# Editing a nanobody against an actinomycete glyoxalase

The target, a glyoxalase from Actinomycetes: MRIFRTYARVYATDLDAALSPLTALTGEPITTRFTMPNGLELATVGRILVVAGDERTLEPYRATSATLIVDDLDECQARLTRTGAEIVRGPQAAPTGRNLTARLPGGAQIEYVEWDEAQWERAGGRPAASNPS

The starting binder, a 121-residue nanobody: EVQLVESGGGVVQPGGSLRLSCAASGFELISHNVYWYRQAAGIERELIASINLFDIIKYVKSVKGRFTISRDNSENTMYLQMNSLRAEDTGLYYCATGELIRGRGWEIKHWGQGTLVTVSS

Structure prediction before any mutation:
Amino acid sequence: MRIFRTYARVYATDLDAALSPLTALTGEPITTRFTMPNGLELATVGRILVVAGDERTLEPYRATSATLIVDDLDECQARLTRTGAEIVRGPQAAPTGRNLTARLPGGAQIEYVEWDEAQWERAGGRPAASNPS
Amino acid sequence: EVQLVESGGGVVQPGGSLRLSCAASGFELISHNVYWYRQAAGIERELIASINLFDIIKYVKSVKGRFTISRDNSENTMYLQMNSLRAEDTGLYYCATGELIRGRGWEIKHWGQGTLVTVSS
């Protein structure tokens, strides 16, 4: 199992208001920006993932402090289970693949996202190399 | 109006390099998956590289290690750096973007017109 990316999560009720000080502080550009089907707005600045929306929609997610992009969610879940972590959500479908959220021993809550190989195939791709560039 | 316009194609010797560009207008690339395809004469268009919203990059085996996909959101432009070019890389190269569709995931919505790459012996 490999971790491709690690994001610290930041929550806000206004995405642009949250992004402005982050781009100024870090000197990093906004690299990703989209709206989830549930209305939450997501954006990345460096290794910070901002999750924005109304408070009611945000509430179930506020305990999650980090997002890790991984190559194998089943292996990830197996390792989490062996270490005594509690699965809080998922595994379930997500826009980029599958995700799950786990609470580690000691209380940290982290989301794990697997990139969806099927999206590559649906776009007409042949089997991809296993290592990202 | 939504457009993708490729440029940078040309004639190059085997072992040479080219950099393709794809300028987007009418929408912002930052919200989309981005793709490069190629099509040789008489065969179907082949997906060769992609970047998703989390900047996870994939390549088809035949180009991995030789081609590099990238994007510059501030210029609303994506790129394909092609090194160590071979005769089999000859073809029409297209950029494309995918859009998140509720309940169905990502679908390709926009295509460029293509730029020709010829690798001559």
């Amino acid at each position: 199992m490999r971790i491709f990316r690690t994001y610290a999560r930041v929550y806000a009720t206004d995405l642009d208001a949250a992004l402005s000080p982050l781009t100024a502080l870090t000197g990093e550009p906004i690299t990703t920006r989209f709206t989830m089907p549930n209305g939450l707005e997501l954006a990345t600045v460096g290794r910070i993932l901002v999750v924005a929306g109304d408070e009611r929609t945000l509430e179930p997610y506020r305990a999650t402090s980090a997002t890790l992009i991984v190559d194998d969610l089943d292996e990830c879940q197996a390792r989490l289970t062996r270490t005594g972590a509690e699965i809080v959500r998922g595994p379930q479908a997500a826009p980029t693949g599958r995700n799950l959220t786990a609470r580690l021993p000691g209380g940290a809550q982290i989301e794990y996202v697997e990139w969806d190989e099927a999206q590559w195939e649906r776009a007409g791709g042949r089997p991809a190399a296993s290592n990202p560039s | 109006e939504v457009q993708l316009v490729e440029s940078g194609g040309g004639v190059v010797q085997p072992g040479g390099s080219l950099r393709l560009s794809c300028a987007a207008s009418g929408f912002e690339l930052i919200s989309h998956n981005v793709y490069w395809y190629r099509q040789a004469a008489g065969i179907e268009r082949e997906l060769i590289a992609s970047i998703n919203l989390f900047d996870i990059i994939k390549y088809v085996k035949s180009v991995k290690g030789r081609f590099t996909i990238s994007r510059d959101n501030s210029e609303n432009t994506m790129y394909l750096q092609m090194n160590s070019l071979r005769a089999e890389d000859t073809g029409l190269y297209y950029c494309a973007t995918g859009e998140l569709i509720r309940g169905r995931g990502w679908e390709i919505k926009h295509w460029g017109q293509g730029t020709l790459v010829t690798v001559s012996s």

The target site combined strand residues such as Tyr7, Thr32, Phe34 and Ile69, loop residues such as Pro37, Pro95 and Trp115, and a helical stretch including Glu117, Gln119 and Trp120. Numbering is sequential along each chain, not by an antibody scheme.

All structures and binding effects were computed, not measured. Each design was an edited copy of the incumbent, the best binder so far. The first incumbent was the starting nanobody, which could not be placed reliably on the target.

## CDR1 and CDR2

Design 1 put lysine in place of Ser31 and methionine in place of Leu53, and the model suggested lower affinity than before. Neither it nor the incumbent had a dependable pose, so contacts could not explain the loss. The edits were dropped.

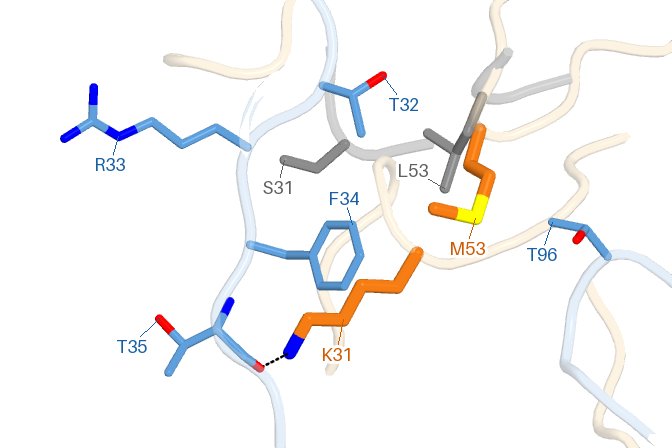
Lysine in place of Ser31 and methionine in place of Leu53, with target Thr32, Arg33 and Phe34 (old side chains gray, new ones orange, target residues blue). Dashes in these pictures mark polar contacts in a single prediction; the description keeps to bonds found in a majority of the models.

With histidine in place of both Phe54 and Tyr59, design 2 was predicted to bind more loosely. Both CDR2 rings became smaller and more polar, but the pose stayed uncertain and neither edit could be blamed alone. The incumbent stood.

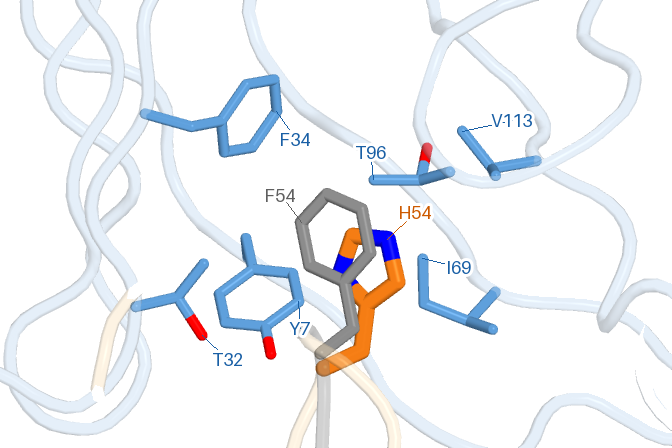
Histidine in place of Phe54, with target Tyr7, Phe34 and Ile69.

After valine in place of Leu53 and asparagine in place of Tyr59, the modelled interface of design 3 was plausibly about as stable as before. Shortening these side chains still gave no trustworthy pose, and neither edit was kept.

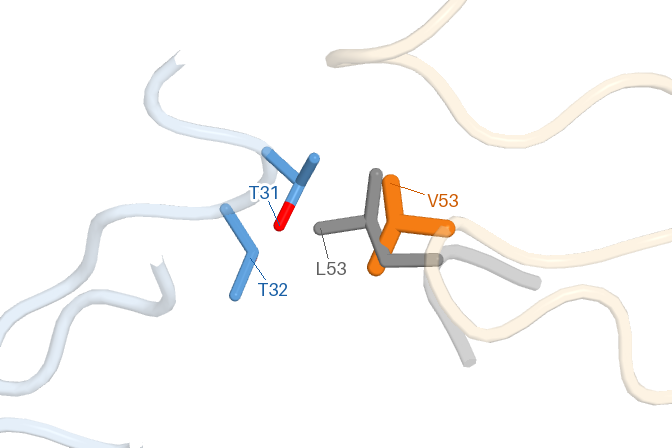
Valine in place of Leu53, with target Thr31 and Thr32 and the old binder laid onto the new pose.

For design 4, histidine in place of Phe54 and methionine in place of Tyr59, the computed effect on binding was unfavorable. His54 had now appeared in two poorer designs, though never alone or with interpretable contacts. The starting nanobody remained the incumbent.

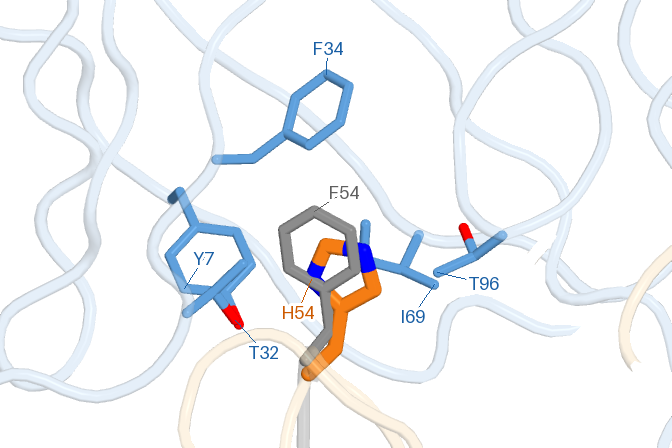
Histidine in place of Phe54, with target Tyr7, Thr32 and Thr96.

## CDR3 and the target's prolines

Design 5, with serine in place of Gly98 and phenylalanine in place of Leu100, was beneficial as far as predicted binding went. A credible pose emerged, with the binder's Phe100 against target Phe34, Pro37 and Pro95. An aromatic ring suits such a patch, offering a broad, flat face to neighbouring rings. The binder's Ser98 made no lasting contact, but replacing a flexible glycine may have steadied the loop, so credit could not be divided. This became the incumbent.

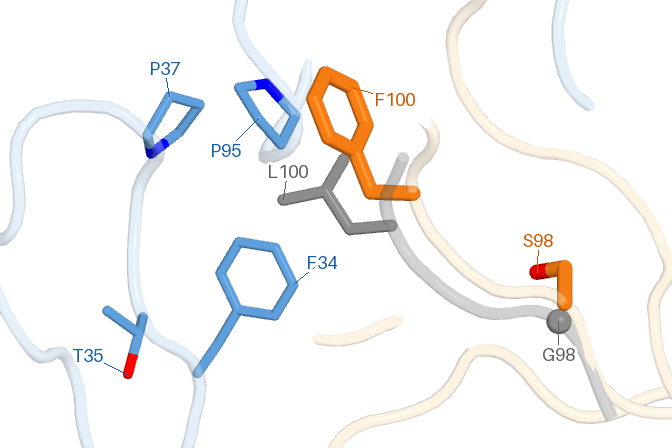
Serine in place of Gly98 and phenylalanine in place of Leu100, with target Phe34, Pro37 and Pro95.

Design 6 put leucine in place of Ile101, which the model suggested left affinity about where it was. Neither side chain consistently reached the target, probably why exchanging these isomers mattered little. Ile101 stayed.

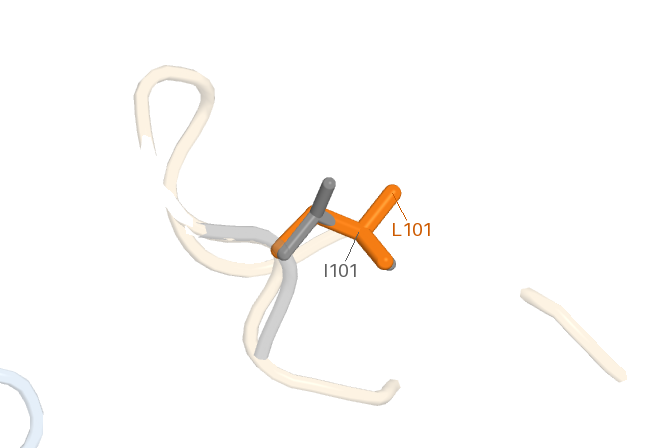
Leucine in place of Ile101, with no target residue close enough to draw.

## The target's helical stretch and the strand around Phe34

With phenylalanine in place of Asn52, design 7 was predicted to bind more tightly. In CDR2, the asparagine had rested against target Trp115, whereas the ring also reached Gln119 and Trp120, probably burying more nonpolar surface.

Elsewhere, binder Leu53 met target Thr96, and binder Asp55 and Asn73 gained hydrogen bonds to target Thr31 and the target Ile30 backbone, respectively. Some contacts went, including the backbone hydrogen bond from binder Leu53 to target Thr32. As the only edit, Phe52 earned the credit and was carried forward.

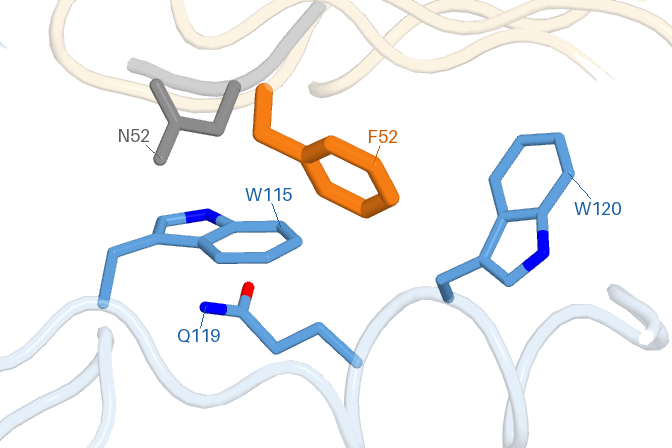
Phenylalanine in place of Asn52, with target Trp115, Gln119 and Trp120.

After glutamine in place of Ser31 and histidine in place of Ile56, the modelled interface of design 8 was plausibly more stable. Binder Ser31 had only grazed target Arg33 and Phe34; the longer glutamine lay against Phe34 and hydrogen-bonded to the target's Thr35 backbone. Binder Ile56 had touched target Phe4 and Trp115; histidine kept Trp115 and added packing and a hydrogen bond with target Glu117, a bond that isoleucine's side chain cannot make.

Binder Asn33 also gained a hydrogen bond to target Gln119, while binder Phe52 and Lys58 left target Trp115. Either edit could have driven the gain, and both passed into the new incumbent.

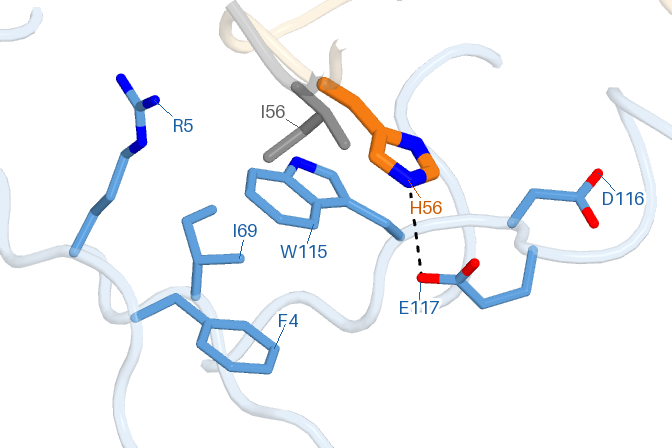
Histidine in place of Ile56, with target Phe4, Trp115 and Glu117.

For design 9, arginine in place of Gln31 and valine in place of Ile57, the computed effect on binding was unfavorable. Arginine gave up the glutamine's contacts and lay against target Arg33, where the like charges probably repelled. In CDR2, valine lost the packing and backbone hydrogen bond that Ile57 had made with target Ser133. Either could have hurt, and both were discarded.

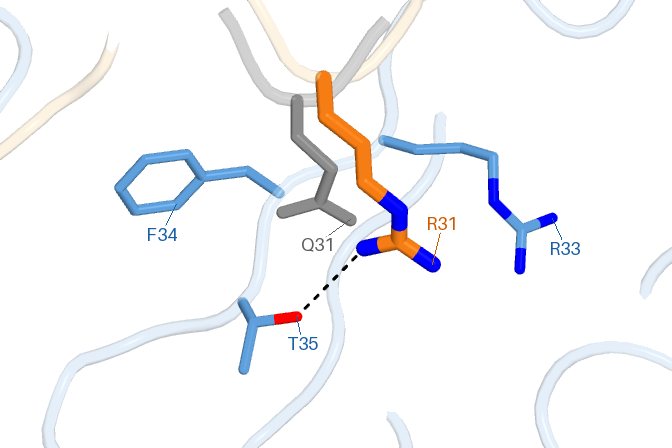
Arginine in place of Gln31, with target Arg33, Phe34 and Thr35.

## The CDR2 contact face

Design 10, with phenylalanine in place of Tyr35 and isoleucine in place of Phe54, was strongly detrimental to predicted binding. Binder position 35 touched target Ala123 with or without its hydroxyl. Phe54, however, had nestled among target Tyr7, Thr32, Thr44, Leu49, Ile69, Thr96 and Val113, its backbone hydrogen-bonded to Thr32, whereas isoleucine merely brushed Tyr7. Vacating this pocket seemed the likelier cause. Design 8 remained the incumbent.

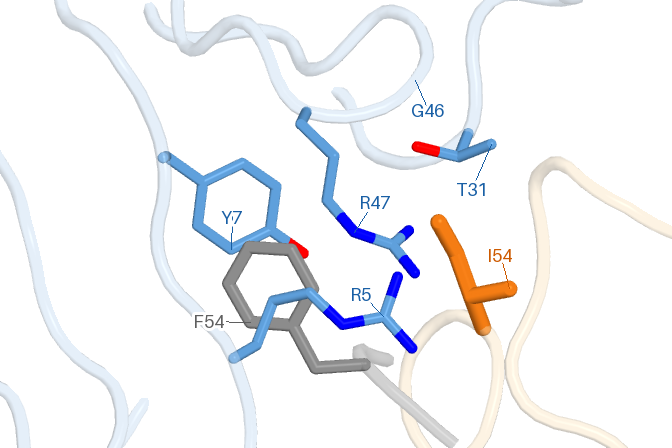
Isoleucine in place of Phe54, with target Arg5, Tyr7 and Thr31 and the old binder laid onto the new pose.

Design 11 put valine in place of Ser50 and tryptophan in place of Phe54, and the model suggested far lower affinity. Valine touched target Trp120, as serine had. Tryptophan retained much of the pocket and added hydrogen bonds with target Arg5 and Thr96, but no longer packed against Thr32 or Val113, and binder Gln31 lost its contacts. The extra bulk at either position may have shifted the binder's seating. Neither edit was kept.

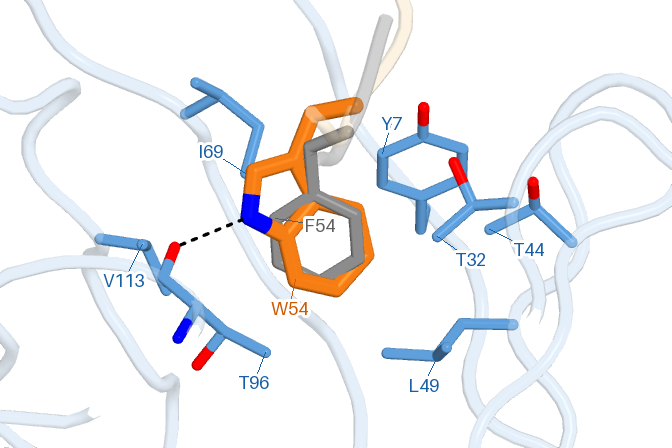
Tryptophan in place of Phe54, with target Tyr7, Ile69, Thr96 and Val113.

## Contacts around the target's Glu117 and Pro95

With isoleucine in place of His56 and leucine in place of Phe100, design 12 was predicted to bind more loosely. Both edits restored starting residues. Ile56 regained target Phe4 but forfeited the Glu117 hydrogen bond, while Leu100 held target Pro95 and lost Pro37. Binder Gln31 and Asn33 also lost their hydrogen bonds. This agreed with the earlier gains without separating the two positions, and the incumbent stood.

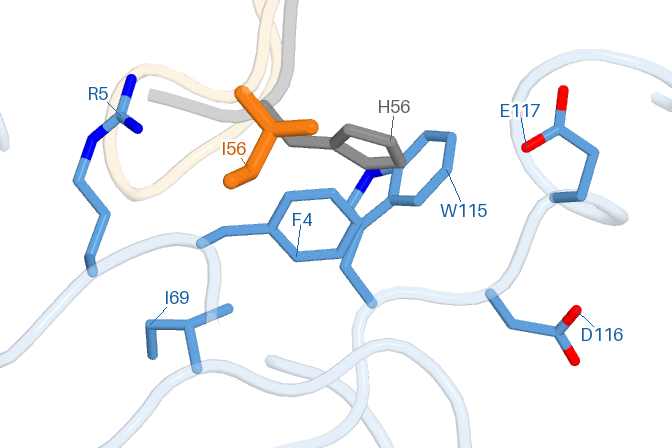
Isoleucine in place of His56, with target Phe4, Trp115 and Glu117.

After leucine in place of Phe100 and phenylalanine in place of Trp106, the modelled interface of design 13 was plausibly much less stable. Leu100 again missed target Pro37. Binder Trp106 had covered target Phe34 and Pro95 and hydrogen-bonded to the Pro95 backbone; phenylalanine, smaller and lacking the indole NH, kept only the Pro95 packing. The steeper fall than in design 12 hinted that Trp106 mattered, although it was never edited alone. Both edits were dropped.

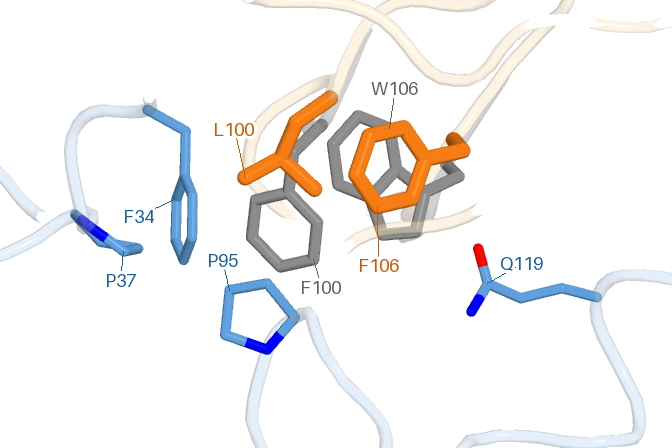
Leucine in place of Phe100 and phenylalanine in place of Trp106, with target Phe34, Pro37 and Pro95.

## The pocket beside the target's Tyr7

For design 14, isoleucine in place of both Ser50 and Phe54, the computed effect on binding was strongly unfavorable. Ile50 still met target Trp120, but Ile54 packed only against target Tyr7 and Thr96. Its backbone hydrogen-bonded to target Arg5 and Thr32, and binder Asp55 gained bonds to target Tyr7 and Thr44. These apparently could not offset a poorly filled pocket and lost contacts at binder Gln31 and Asn33. The incumbent was unchanged.

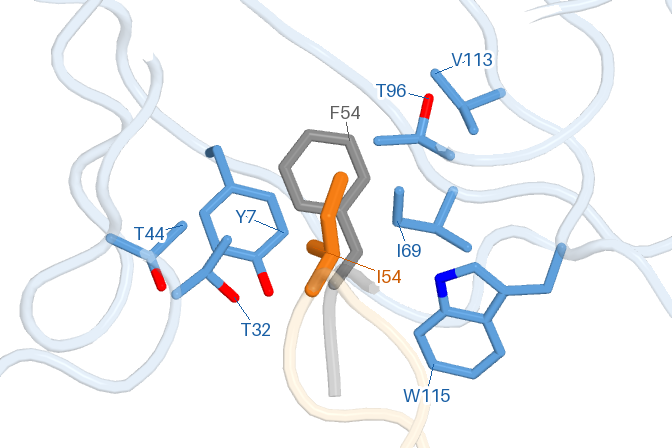
Isoleucine in place of Phe54, with target Tyr7, Thr32, Thr44 and Thr96.

Design 15, with methionine in place of Leu53 and tyrosine in place of Phe54, was detrimental as far as predicted binding went. Methionine kept leucine's contacts with target Phe34, Pro95 and Thr96. Tyrosine preserved the pocket packing except at target Val113, while binder Gln31 and Asn33 again lost their contacts. Its resemblance to phenylalanine may explain a milder loss than with isoleucine or tryptophan, though the accompanying edits differed. Neither edit was carried forward.

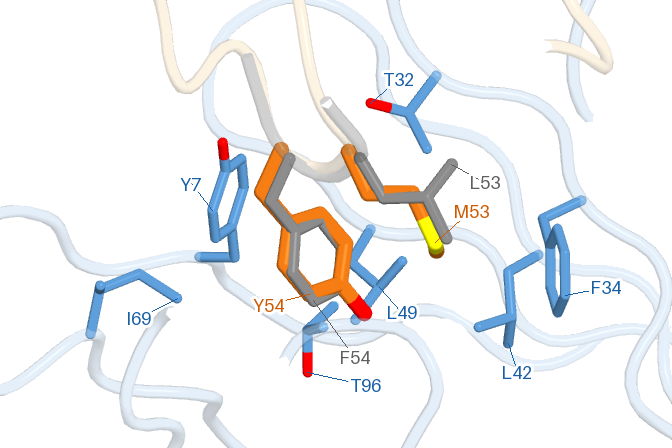
Methionine in place of Leu53 and tyrosine in place of Phe54, with target Tyr7, Phe34, Leu49 and Thr96.

## The whole interface

The best overall was design 8: EVQLVESGGGVVQPGGSLRLSCAASGFELIQHNVYWYRQAAGIERELIASIFLFDHIKYVKSVKGRFTISRDNSENTMYLQMNSLRAEDTGLYYCATSEFIRGRGWEIKHWGQGTLVTVSS

It carried Gln31, Phe52, His56, Ser98 and Phe100, had a confidently modelled interface, and was predicted to bind far better than the start.

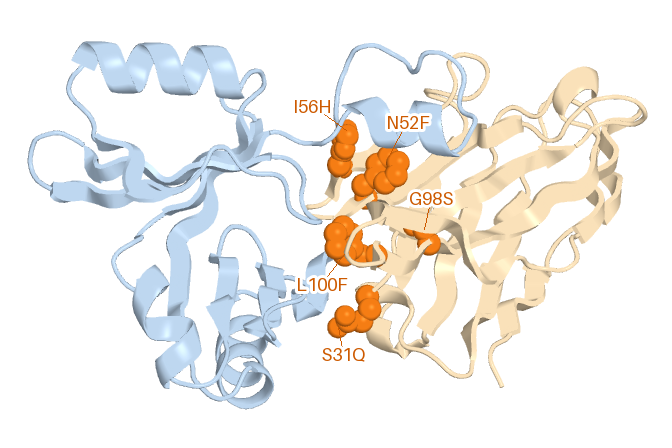
The final complex, with the target pale blue, the binder pale orange and side chains that differ from the start as orange spheres.

The predictions favored an aromatic core on the binder: Phe54 in the pocket beside target Tyr7, Phe52 against target Gln119 and Trp120, and Phe100 and Trp106 over the target's proline patch. Of these, only Phe52 was isolated by a single edit.

Around that core, they favored hydrogen-bonding side chains with enough reach, namely binder Gln31 for the target's Thr35 backbone and binder His56 for target Glu117. Binder Asp55 and Lys58, never edited, supplied salt bridges to target Arg5 and Glu117, respectively.

They disfavored designs that made binder position 54 smaller, bulkier or more polar, trimmed the CDR3 aromatics, or set a positive charge beside target Arg33. Extra hydrogen bonds did not rescue designs that lost packing in the pocket.